# Designing a nanobody against a DUF448 domain protein

How does a binder grip a surface where small residues such as glycine, alanine, serine and cysteine lie among charged side chains, with few large hydrophobic groups to bury? That is the problem posed by this site on the DUF448 domain-containing protein of a Poribacteria bacterium.

Target sequence: MAAMPIRTCIGCRGKFPKKDLLRFVRDAAGSLQTDPTGKLPGRGAYVCQSQACINVTFKSQKINNHLRSNLSRQVIDSFKQELLSLVSHGNVKGV

Starting nanobody (VHH): EVQLVESGGGVVQPGGSLRLSCVASRIILELKQVAWYRQTPGNQRDWLATILTSGSAYYADSVKGRFTVSRDNAKNTVYLQMNSLRPEDTALYYCRDMRDDYWGQGTLVTVSS

All structures and binding outcomes here are computed predictions, with no experimental measurement behind them. Residues are numbered sequentially along each chain, not by an antibody scheme.

At the start, the binder's CDR2 gathers around target F16, its framework W47 rests on target C12 and G14, and its CDR3 meets the stretch from target S50 to A52. Each mutant is made from the running best and compared with it.

## 1. R99K

Binder R99, in CDR3, shares a main-chain hydrogen bond with target Q51. With lysine, computed binding is essentially unchanged, and the starting design stays. K99 only grazes target Q51 and V87, so neither the guanidinium group nor that bond seems to contribute much.

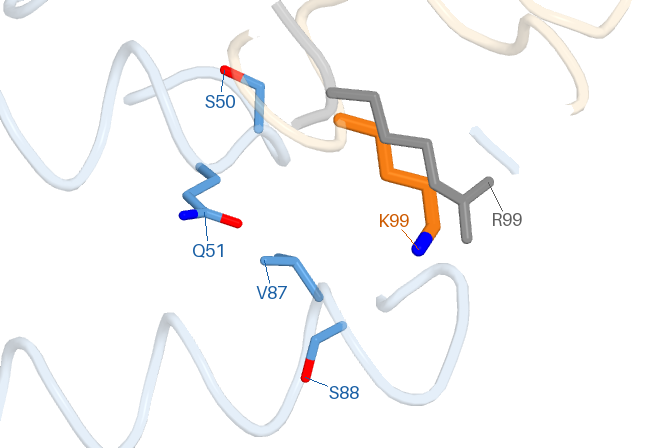
R99K beside target S50, Q51, V87 and S88, with the old side chain gray, the new one orange and target residues blue. In every panel, a dashed line is a polar contact in that particular model; the discussion ignores those that don't recur across predictions.

## 2. M98L

M98, also in CDR3, lies against target A52 and hydrogen-bonds through its backbone to target S50, Q51 and A52. The leucine mutant is expected to bind about as well and is not kept. Of those bonds only the one to A52 survives, and binder L52 leaves target D20. Gains elsewhere may compensate: binder Y37 bonds to the backbone of target C12, and binder W47 reaches target K15.

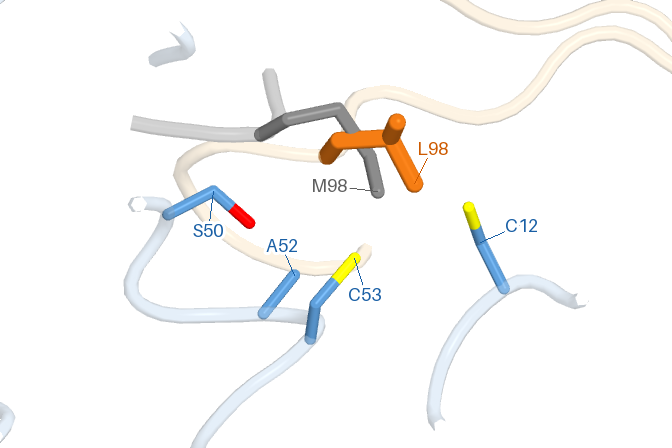
M98L with target C12, S50, A52 and C53.

## 3. T50L, T53P and R99E

In CDR2, T50 touches target F16 and T53 has no lasting contact; in CDR3, R99 has its backbone bond to target Q51. With all three replaced, computed binding goes up, and this becomes the running best.

The pose shifts. L50 stays on target F16, P53 remains free, and E99 meets target A52. Binder Q33 now hydrogen-bonds to target S50, while target C12 gains a backbone bond from binder Y37 and packing from binder M98. The contacts of L52 with target D20, Y58 with target P17 and the M98 backbone with target S50 are lost. The new seating probably explains the gain, but no single substitution can be credited.

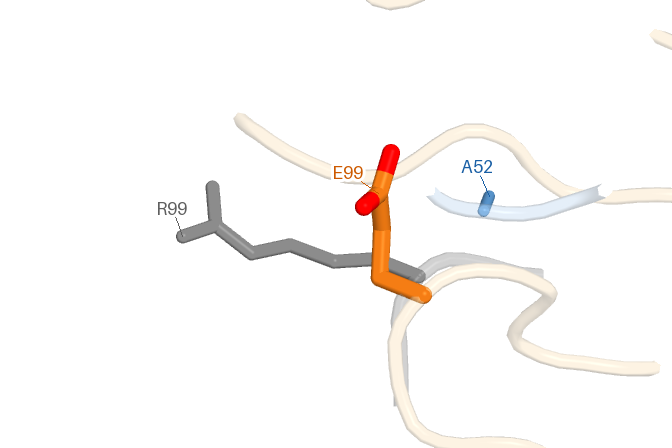
R99E near target A52, with the old binder laid onto the new pose.

## 4. R96Y

CDR3 residue R96 lightly brushes target G11, C12 and V56. Tyrosine is expected to give a much weaker binder, so arginine stays. The mutant cannot be placed reliably on the target. Such light contacts hardly explain the loss, though a rigid ring may not fit where a flexible chain does.

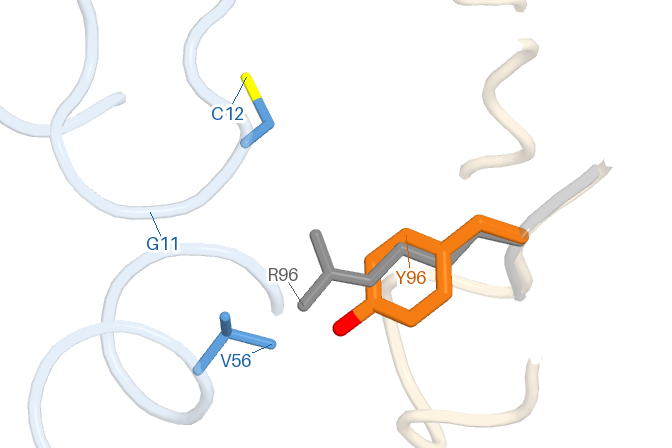
R96Y laid onto the earlier pose, with target G11, C12 and V56.

## 5. Q33P

Q33, in CDR1, hydrogen-bonds to target S50 and leans on target A52. Computed binding falls sharply with proline, which is dropped. No dependable complex emerges. Proline lacks the amide and restricts the backbone, and either could be responsible.

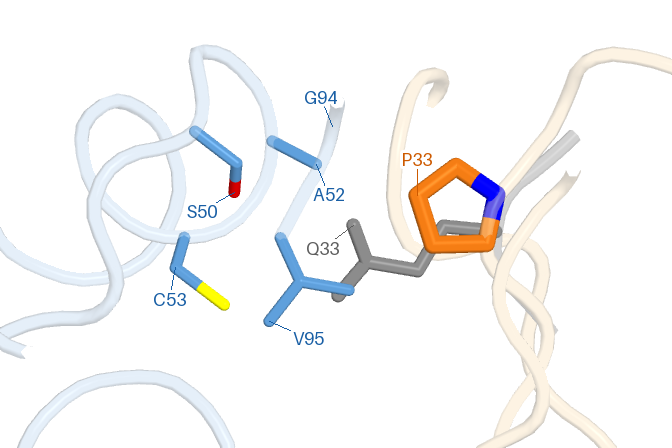
Q33P with target S50, A52, C53, G94 and V95.

## 6. E99I

Binder E99 rests against target A52. The isoleucine mutant is predicted to bind far more weakly and is set aside. Its placement is uncertain. Although alanine is a nonpolar neighbor, a β-branched hydrophobe may suit this loop poorly compared with a long, polar side chain.

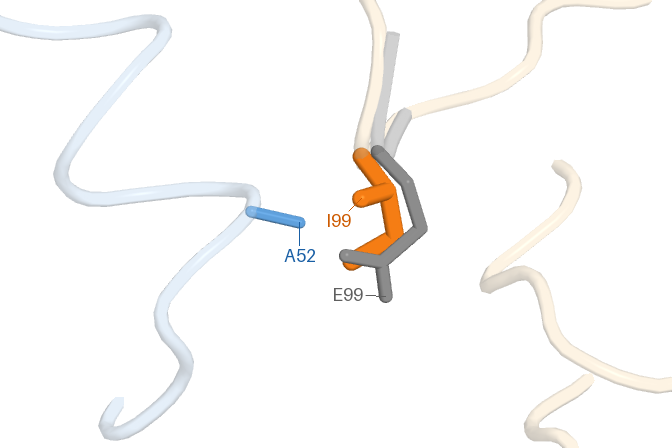
E99I superposed on the earlier pose, beside target A52.

## 7. L50Y, R96Y and M98H

Binder L50 touches target F16, R96 skims target G11, C12 and V56, and M98 sits on target C12. Computed binding goes down steeply, and none of the three substitutions is kept. There is no trustworthy pose to inspect. R96Y causes a large loss alone, so this says little about L50Y or M98H.

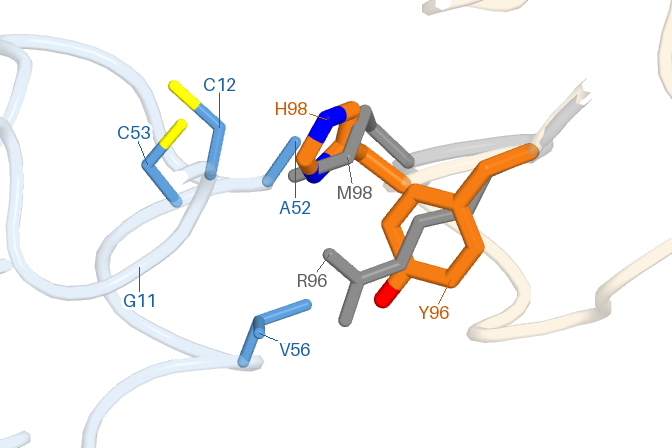
M98H and R96Y laid onto the earlier pose, with target G11, C12, A52, C53 and V56.

## 8. Q33I

This substitution puts a branched hydrocarbon where binder Q33 meets target S50 and A52. A much weaker binder is expected, and glutamine remains. Again the complex is poorly defined. Isoleucine lacks proline's backbone ring, so the missing hydrogen bond to S50 becomes the likelier common cause.

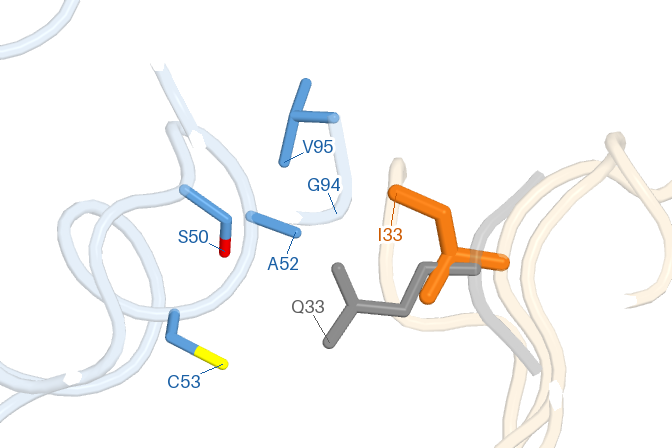
Q33I superposed on the earlier pose, with target S50, A52, C53, G94 and V95.

## 9. S56N

S56, in CDR2, has no persistent contact with the target. Asparagine is expected to make a stronger binder and joins the running best. N56 has no steady partner either, and binder E99 loses its contact with target A52. The contacts do not explain this gain.

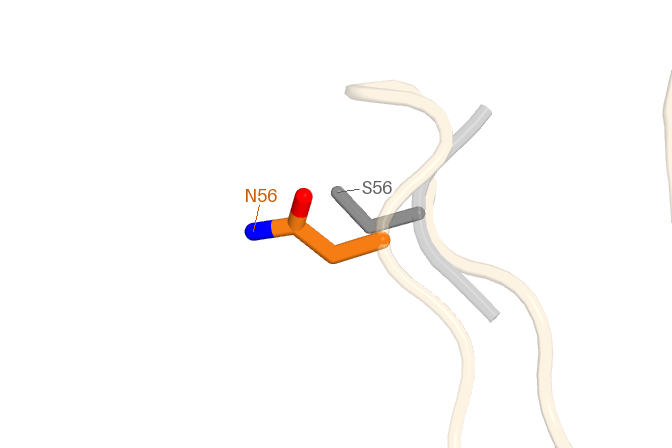
S56N, with no target residue close enough to draw.

## 10. D101E

In the running best, CDR3 residue D101 lies against target V56 and forms a salt bridge with target K59. Glutamate lowers computed binding greatly and is discarded. The mutant has no reliable pose. Since the charge is conserved, the extra methylene probably misplaces the carboxylate or crowds the target helix.

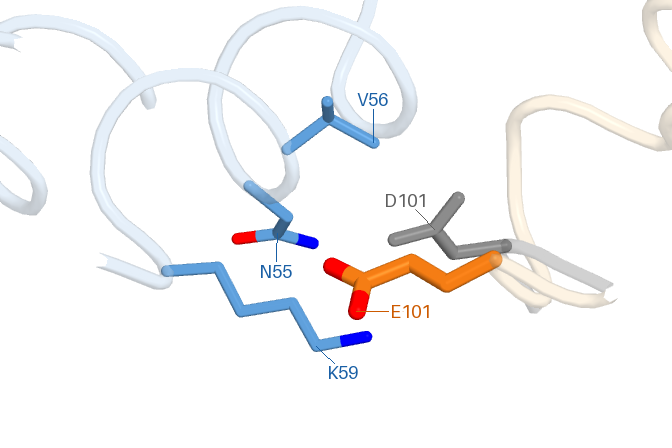
D101E laid onto the earlier pose, with target N55, V56 and K59.

## 11. P53G

Binder P53 makes no steady contact with the target. Computed binding holds about level with glycine, and proline is retained. G53 is equally unengaged, suggesting that ring rigidity matters little here at this stage.

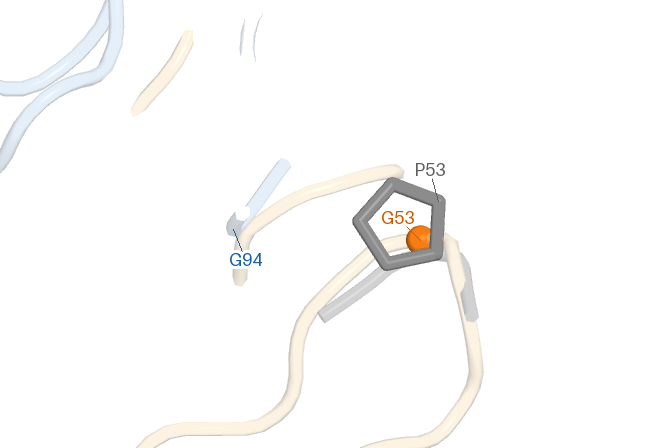
P53G near target G94.

## 12. S54L

S54, in CDR2, just reaches target G94. The leucine mutant is expected to be a far weaker binder, so serine stays. L54 does pack against target V95, but an added hydrophobic contact is no guarantee of a gain. Its bulk may disturb the CDR2 turn or the end of the target chain.

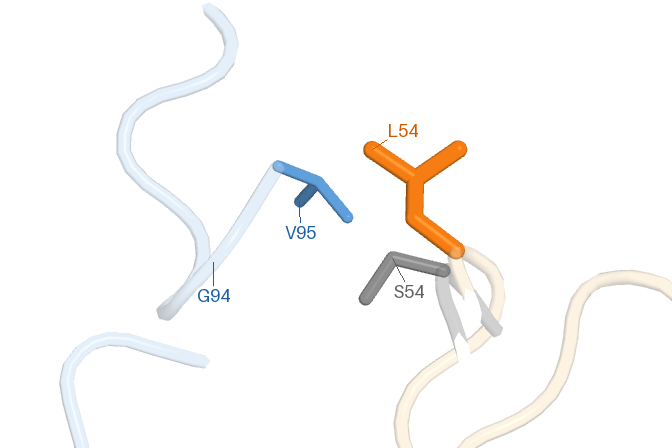
S54L with target G94 and V95.

## 13. L52F

Binder L52 now makes only glancing contact with target K93. Computed binding rises with phenylalanine, which is carried forward. F52 packs against target V95, binder N56 settles on target G94, and binder E99 regains target A52. Binder L50 moves from target F16 to C12, and binder R45 loses a backbone hydrogen bond to target R13. The broad ring plausibly gives the target's C-terminus a surface to lie on.

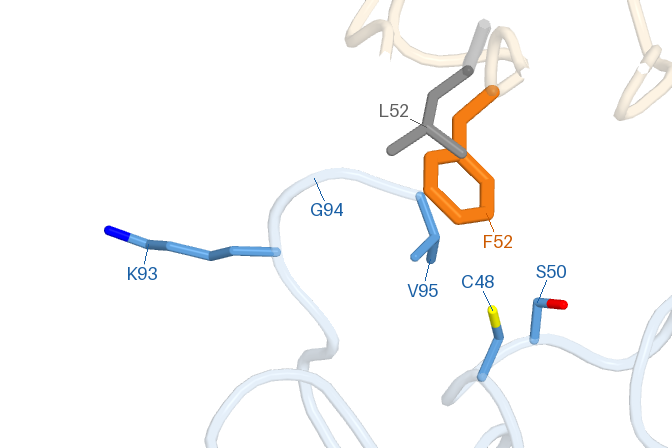
L52F with target C48, S50, K93, G94 and V95.

## 14. E99D

Binder E99, back against target A52, is shortened by one methylene. The predicted result is much weaker binding, and glutamate is kept. No convincing pose is found. Negative charge alone is apparently insufficient; taken with isoleucine, this suggests that length and flexibility matter.

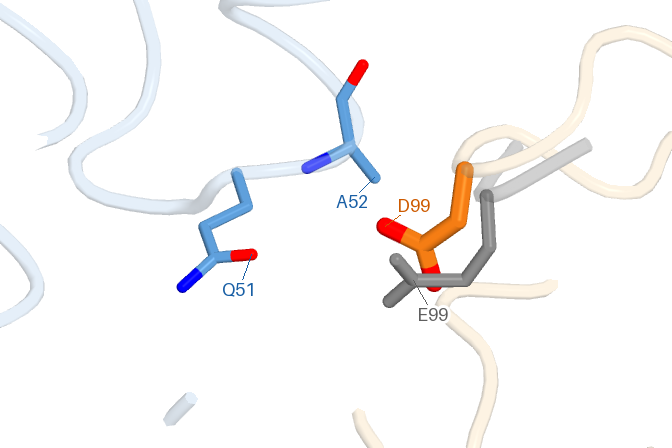
E99D superposed on the earlier pose, with target Q51 and A52.

## 15. Q33W

Binder Q33 still bonds to target S50 and touches target A52. With tryptophan, computed binding drops heavily, leaving the running best unchanged. The binder's position is unresolved. An indole can donate a hydrogen bond, but probably cannot reproduce the geometry of the slender amide.

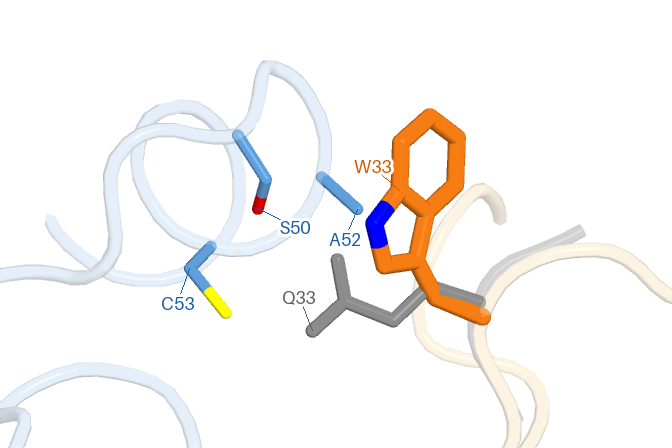
Q33W with target S50, A52 and C53.

## 16. V34T

V34, in CDR1, has no stable target contact. The threonine mutant is expected to be a stronger binder and becomes the running best. T34 does not engage the target either, and binder E99 again leaves target A52. The contacts offer no explanation, although an indirect effect on neighboring Q33 is conceivable.

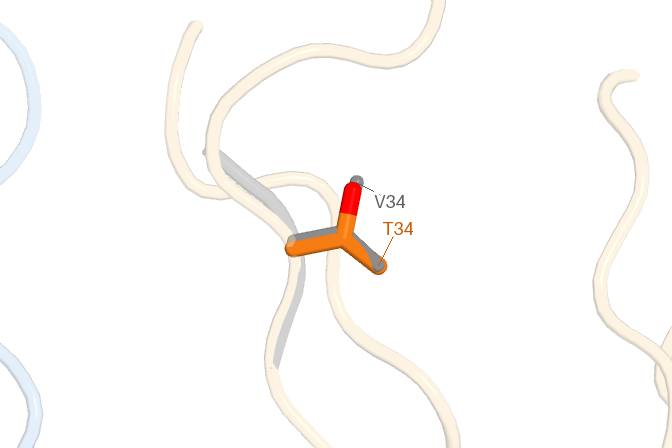
V34T, with no target residue near enough to show.

## 17. N56W

Binder N56 now lies on target G94 and hydrogen-bonds to its backbone. Computed binding goes down with tryptophan, so asparagine stays. W56 finds no steady partner, and binder S54 loses both its bond and its packing with G94. Binder W47 and L50 pick up target F16, with L50 leaving target C12. Losing the polar hold on G94 is the likely cost.

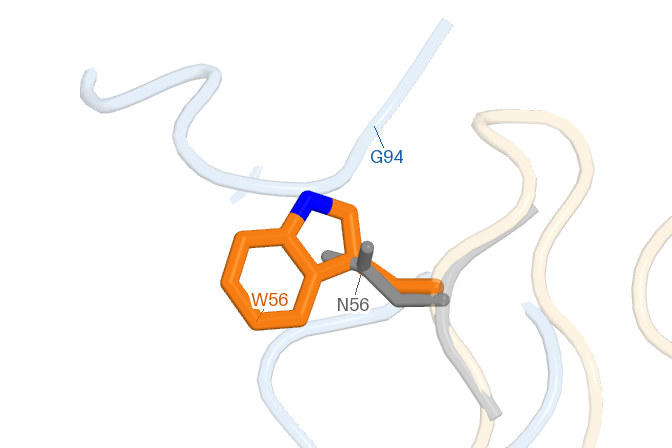
N56W beside target G94.

## 18. F52I

Binder F52 rests on target V95. Isoleucine is expected to give a weaker binder and is not adopted. I52 merely grazes target G94, binder S54 loses target V95, and binder N56 loses its bond to G94. Binder L50 shifts from target C12 to F16, and binder R96 gains a bond to the backbone of target G11. Like leucine, isoleucine seems to support the target's tail less well than a ring does.

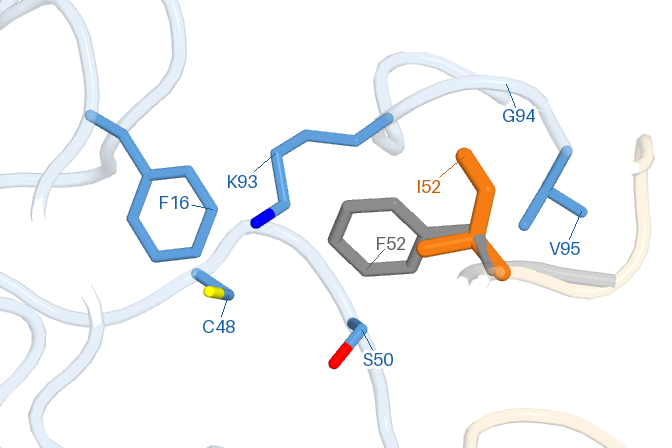
F52I with target F16, C48, S50, K93, G94 and V95.

## The final design and what the target wants

The overall best is mutant 16, which carries V34T, T50L, L52F, T53P, S56N and R99E. It is expected to be a much stronger binder than the start, and its interface is predicted with confidence.

Final sequence: EVQLVESGGGVVQPGGSLRLSCVASRIILELKQTAWYRQTPGNQRDWLALIFPSGNAYYADSVKGRFTVSRDNAKNTVYLQMNSLRPEDTALYYCRDMEDDYWGQGTLVTVSS

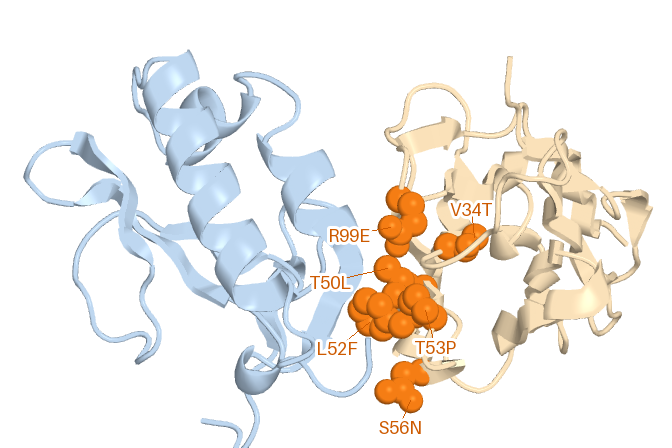
The final complex, with the target pale blue, the binder pale orange and side chains that differ from the start as orange spheres.

The predictions favor closely fitted polar groups around modest hydrophobic patches. Binder L50 and M98 cover target C12, and Y58 meets target F16. From the framework, W47 lies along target R13 to K15, while Y37 and the R45 backbone hydrogen-bond to target C12 and R13, respectively. Y58 and these framework residues are never varied, so their importance is untested.

Near the target helix, the predictions favor glutamine at binder position 33, for target S50, and aspartate at 101, for target V56 and K59. At the target's C-terminus, they favor an aromatic ring at binder 52, joined by P53 against target V95, and small polar side chains at 54 and 56 that bond to the backbone of target G94. Binder T34, R96 and E99 are also preferred, despite having no steady contact in the final complex.

The substitutions to avoid, on these predictions, are proline or hydrophobes at 33, bulky residues at 54 and 56, tyrosine at 96, and isoleucine at 52 or 99. Even exchanging aspartate and glutamate at 99 or 101 carries a large cost in computed binding.